# A nanobody against a helical surface of a family 2 glycosyltransferase

A protein surface that mixes hydrocarbon with charge poses two problems for a binder, which must fit the nonpolar side chains closely while leaving the polar ones with water or a suitable partner. The site studied here, on a glycosyltransferase family 2 protein from Enterobacteriaceae, was such a surface. It was mostly helical, with isoleucine, leucine and methionine lying among lysines and a histidine. All structures and binding outcomes below came from computation, and none was measured.

The target sequence was: MNCKSLFITVSYNNIKATICYIHSWLELNDSETNILIVVDNSTEEDSLLKSMLEKYNHIHYVRQRSNKGYMSGCNFGLVYAKNILNVKPETIIYTNNDITFETSDLISQVVNIFKNDPEIAVVAPAVWDVNEKKELNPFMLNRPALKHFIIMKAIYSNFITAKIVDWISKHRPRKKKIIPVKGCELYAPHGSIFMLKGDWFYDDLPDDAYFLYGEEISIAERCLKMGKKVKMFPNIIIHHHSHSTTGASLSYFTYKAKKKAISYLLKQYEWK

The starting nanobody was: EVQLVESGGGLVQAGGSLRLSCVASGIDIETSLMAWYRQPPGNERDWVATIYRGHTFYADSVKGRFTVSRDNAKNTLYLQMNSLEPEDTATYYCWDVDNDIWGQGTLVTVSS

Residues are numbered sequentially along each chain, not by an antibody convention. Each mutant was made from the best design so far and compared with it.

Mutant 1. The replacement F57T changed a CDR2 phenylalanine that lay against the target's I19, H23 and M52. Computed binding went down, and the starting design was kept. The mutant could not be placed reliably on the target. Threonine, being short and partly polar, probably covered too little of this largely nonpolar patch.

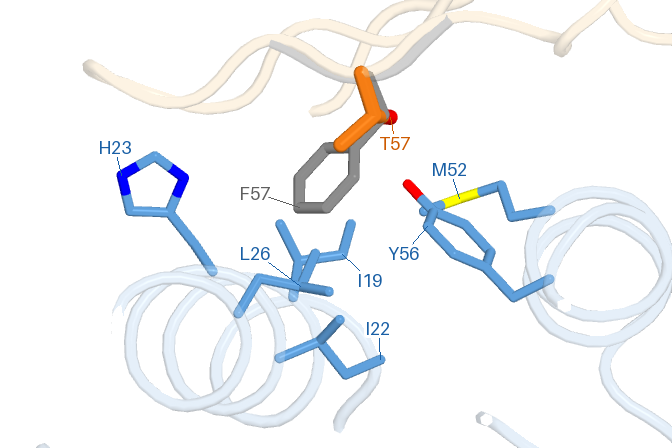
F57T is shown near the target's I19, H23 and M52, with the old side chain gray, the new one orange and target residues blue. These views use one predicted model apiece and draw its polar contacts as dashes; a bond that most other predictions lack is treated as absent in the text.

Mutant 2. A35L in CDR1 was combined with F57Y. The alanine had only grazed the target's L48, while the phenylalanine touched the target's I19, H23 and M52. The pair ranked far worse and was discarded. No dependable binding mode emerged. Leucine may have crowded its neighbors, or the tyrosine hydroxyl may have been buried without a partner, but the two effects could not be separated.

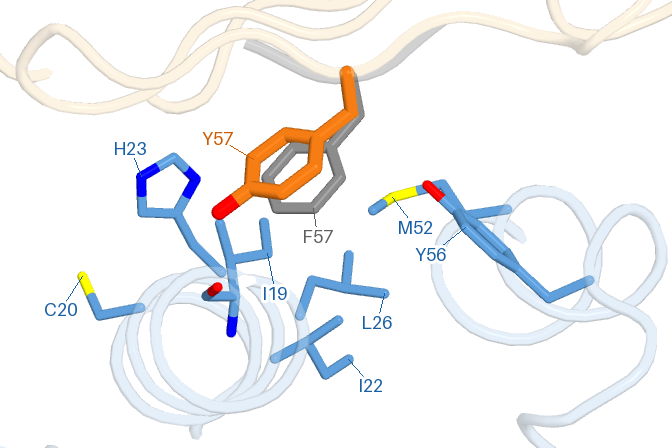
F57Y is shown with the target's I19, I22, H23, L26 and M52.

Mutant 3. T56I altered a CDR2 residue that had no consistent contact with the target. The mutant was superior by the score and became the best design so far. The isoleucine made no regular contact either, but the neighboring binder residue H55 gained a hydrogen bond to the target's H23. The benefit may therefore have been indirect, through a small adjustment of the loop.

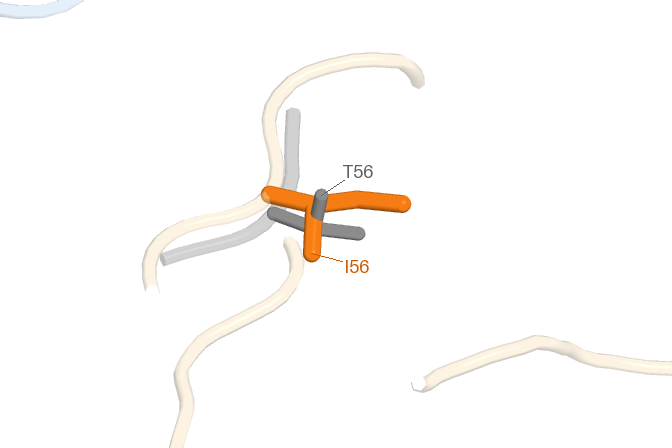
T56I is shown with no target residue close enough to be drawn.

Mutant 4. D98S replaced the CDR3 aspartate that formed a salt bridge with the target's K16. The change was expected to hurt binding and was not kept. Serine still touched the lysine, but the nanobody shifted. Its Y37 gained a hydrogen bond to the backbone of the target's L48, and its D46 and W47 backbone gained bonds to the target's S51. Meanwhile, binder L33 left the target's I15 and L48, and binder T50 left the target's M52. The new hydrogen bonds apparently did not repay the lost charge pair and packing.

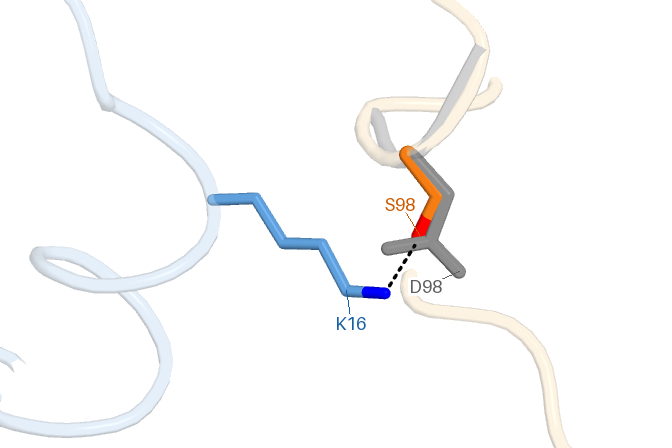
D98S is shown beside the target's K16.

Mutant 5. L33V and Y52R were introduced together. L33 in CDR1 had rested on the target's I15, K16, I19 and L48, and Y52 in CDR2 on its K16, I19 and C20. Computed binding fell sharply, so neither was retained. The model found no convincing complex. Valine would have shortened a side chain that reached across two helices, and arginine would have put positive charge near a lysine. Either could have accounted for the result.

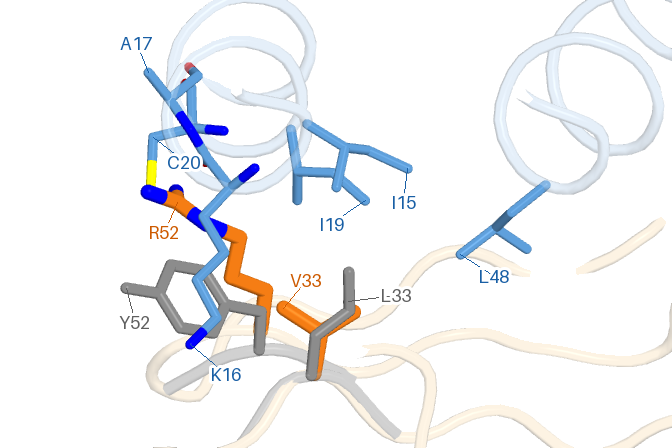
L33V and Y52R are shown with the target's I15, K16, I19, C20 and L48.

Mutant 6. V97A removed two methyl groups from a CDR3 residue in contact with the target's L48. This mutant was expected to be a much weaker binder and was set aside. Its position on the target was uncertain. The valine had enclosed the target's L48 together with the binder's L33, Y37, W47 and W95, and alanine probably left a gap in that enclosure.

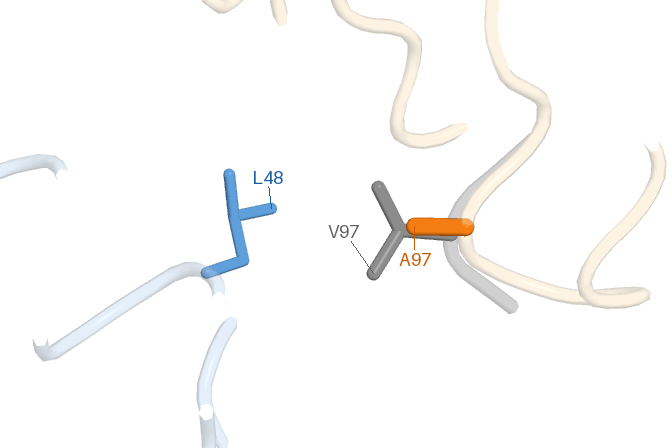
V97A is shown beside the target's L48.

Mutant 7. D98E lengthened by one methylene the binder's salt-bridge partner for the target's K16. It ranked far worse, and aspartate stayed. No trustworthy arrangement of the two proteins was obtained. Since the charge was unchanged, the result suggested that the reach and orientation of the carboxylate mattered as well.

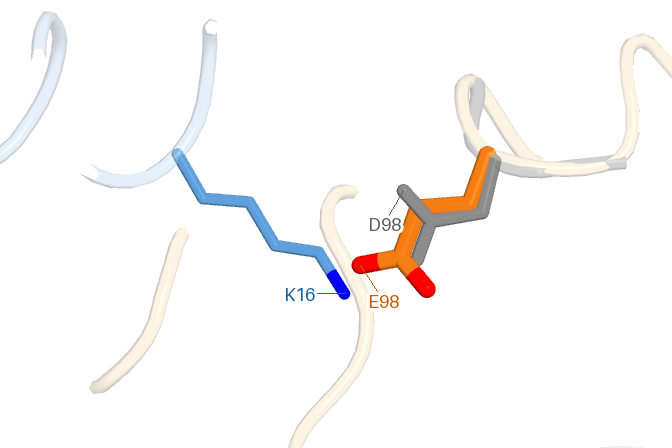
D98E is shown with the target's K16.

Mutant 8. F57L replaced the phenylalanine, which in the best design so far touched the target's I19, I22, H23, L26 and M52. Computed binding went up by a large margin, and the leucine was carried forward alongside the binder's I56. It contacted only the target's I19, I22 and H23. Elsewhere, binder W47 gained contact with the target's Y56 and binder A59 with the target's K55, while binder L33 lost the target's I15. A smaller but still nonpolar side chain may have let the neighboring surfaces settle together, so that fit counted for more than the breadth of one residue's contacts.

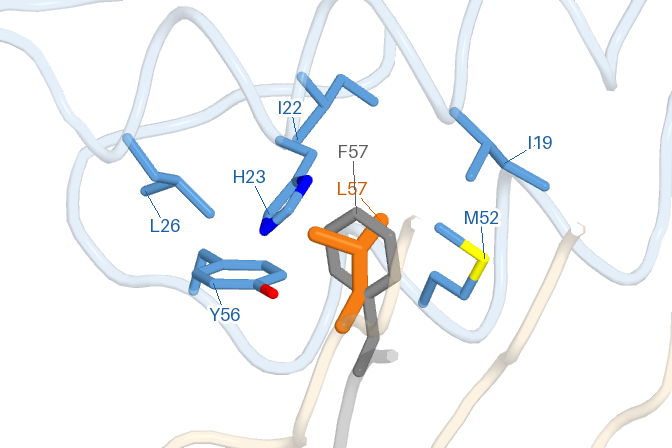
F57L is shown among the target's I19, I22, H23, L26, M52 and Y56.

Mutant 9. A35G and I56V each removed one carbon from the binder. The alanine had been at the edge of contact with the target's L48, and the isoleucine with the target's H23. The double mutant was far inferior by the score and was dropped. It had no well-defined placement, which the loss of such marginal contacts did not explain. Glycine might have loosened the nanobody's own structure, but neither replacement was tested alone.

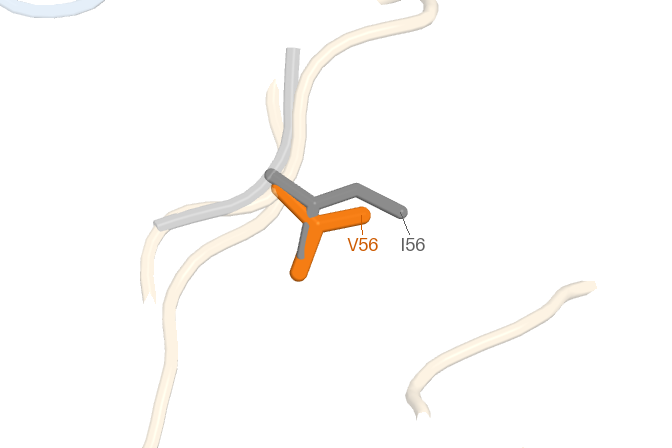
I56V is shown without target residues, none being near enough to draw.

Mutant 10. D98H put an imidazole in place of the carboxylate paired with the target's K16. It was expected to hurt binding greatly and was rejected. Histidine scarcely touched the lysine. Bulkier than aspartate and lacking its negative charge, it probably offered neither the fit nor the attraction.

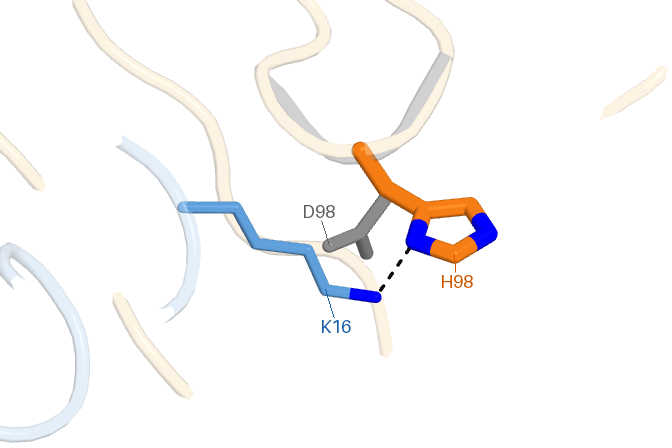
D98H is shown next to the target's K16.

Mutant 11. D98Q exchanged the same salt-bridging aspartate for a neutral amide. The mutant ranked worse, leaving the best design so far unchanged. Glutamine lay against the target's K16 but could not form an ion pair. As with serine, mere contact seemed a poor substitute for a well-placed charge.

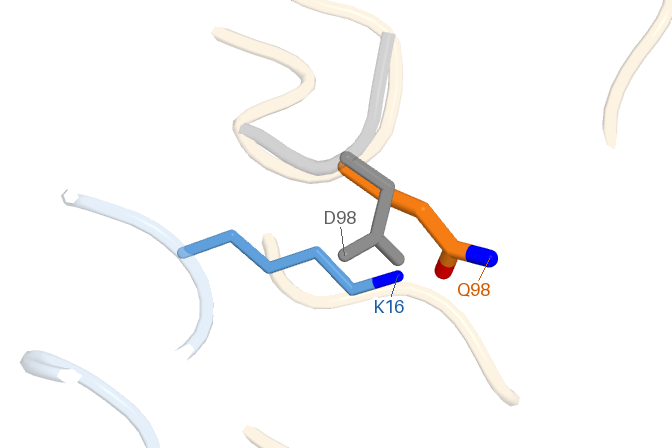
D98Q is shown alongside the target's K16.

Mutant 12. Y52W and H55Y enlarged two CDR2 rings. The tyrosine had touched the target's K16 and C20, while the histidine touched the target's C20 and H23 and was hydrogen bonded to the latter. The mutant was expected to be a stronger binder, and both replacements were kept. Binder W52 now lay on the target's K16 and I19, and binder Y55 on its C20 and H23, without the hydrogen bond. Broader aromatic faces may have covered the helix better, although the gain could not be assigned to either ring.

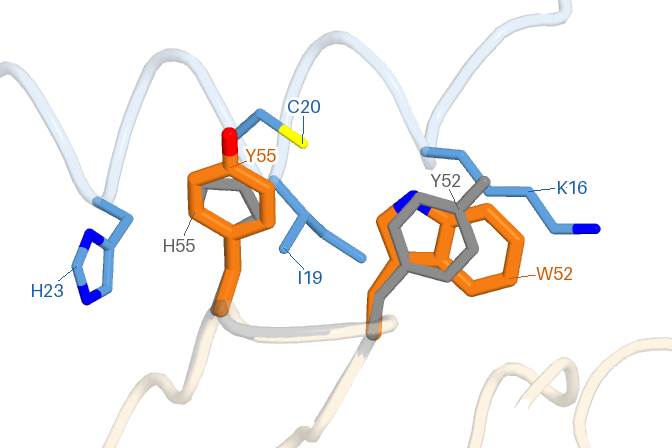
Y52W and H55Y are shown with the target's K16, I19, C20 and H23.

Mutant 13. L57T replaced the leucine, which by then contacted the target's I19, I22, H23 and M52. Computed binding dropped steeply, and leucine was retained. As in the first mutant, threonine gave no reliable complex. The position evidently accepted less bulk than phenylalanine, but not a side chain this short and polar.

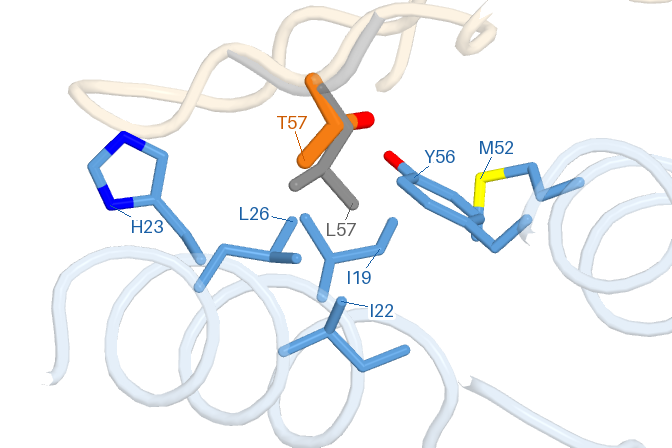
L57T is shown with the target's I19, I22, H23 and M52.

Mutant 14. L57N put an amide where leucine met the same four target residues. By the score it was greatly inferior, and it went no further. The binding mode was unresolved. Asparagine resembles leucine in size and branching, so polarity was the likely cause, since burying an amide here would cost it its hydrogen bonds to water.

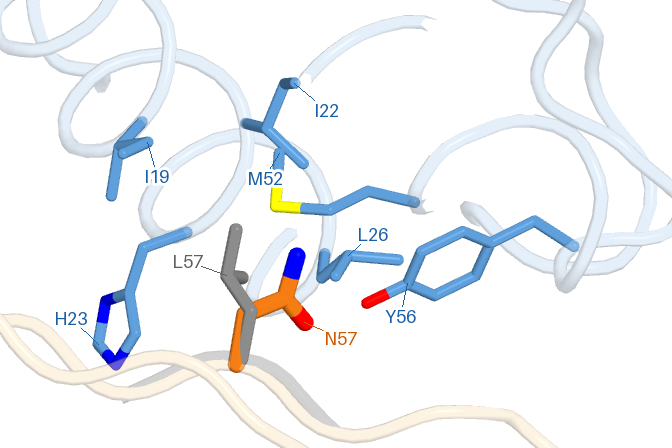
L57N is shown near the target's I19, I22, H23 and M52.

Mutant 15. W52H was paired with L57E. The tryptophan had covered the target's K16 and I19, and the leucine its I19, I22, H23 and M52. The combination ranked far worse and was abandoned. No credible complex was predicted. A carboxylate on the nonpolar patch would fit the pattern of the earlier polar replacements, though the smaller ring at binder position 52 may also have contributed.

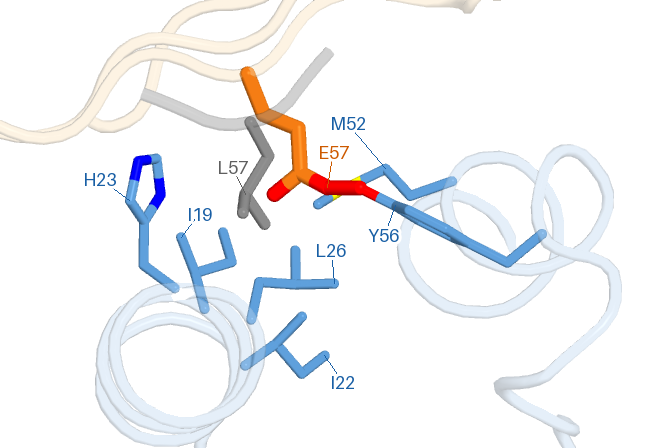
L57E is shown among the target's I19, I22, H23 and M52.

Mutant 16. Y58S removed the ring from a CDR2 residue whose backbone was hydrogen bonded to the target's Y56. Computed binding was essentially unchanged, and the tyrosine was left in place. Serine made the same bond, as might be expected of an interaction that did not use the binder's side chain.

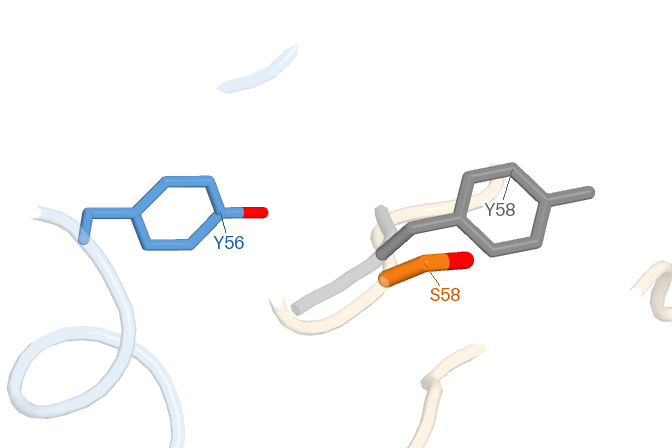
Y58S is shown beside the target's Y56.

The best design overall was mutant 12, which carried Y52W, H55Y, T56I and F57L, all in CDR2. It ranked far better than the starting nanobody, and its interface was predicted with confidence.

Its sequence was: EVQLVESGGGLVQAGGSLRLSCVASGIDIETSLMAWYRQPPGNERDWVATIWRGYILYADSVKGRFTVSRDNAKNTLYLQMNSLEPEDTATYYCWDVDNDIWGQGTLVTVSS

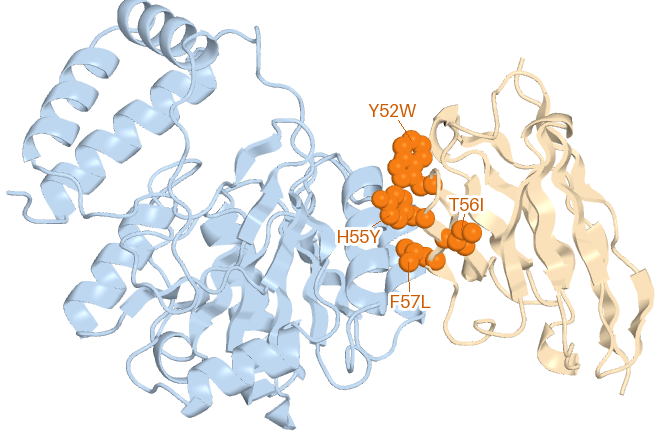
The final complex is shown with the target pale blue, the binder pale orange and the side chains that differ from the start as orange spheres.

The predictions favored a binder that covered two nonpolar patches and paired precisely with a lysine beside them. At binder position 57, facing the target's I19, I22, H23 and M52, leucine was preferred to phenylalanine, and polar or charged side chains were to be avoided. The target's L48 was enclosed by the binder's L33, Y37, W95 and V97, and shrinking the valine was strongly disfavored. The target's K16 called for aspartate at binder position 98, where serine, glutamine, histidine and even glutamate all ranked lower.

Around this core, the predictions favored tryptophan and tyrosine as a pair at binder positions 52 and 55, and isoleucine over threonine at 56. The binder's framework completed the interface, with W47 across the target's S51, M52, K55 and Y56, and D46 in a salt bridge with the target's K55, although these residues were never varied. Binder position 58 contributed through its backbone and tolerated the loss of its ring.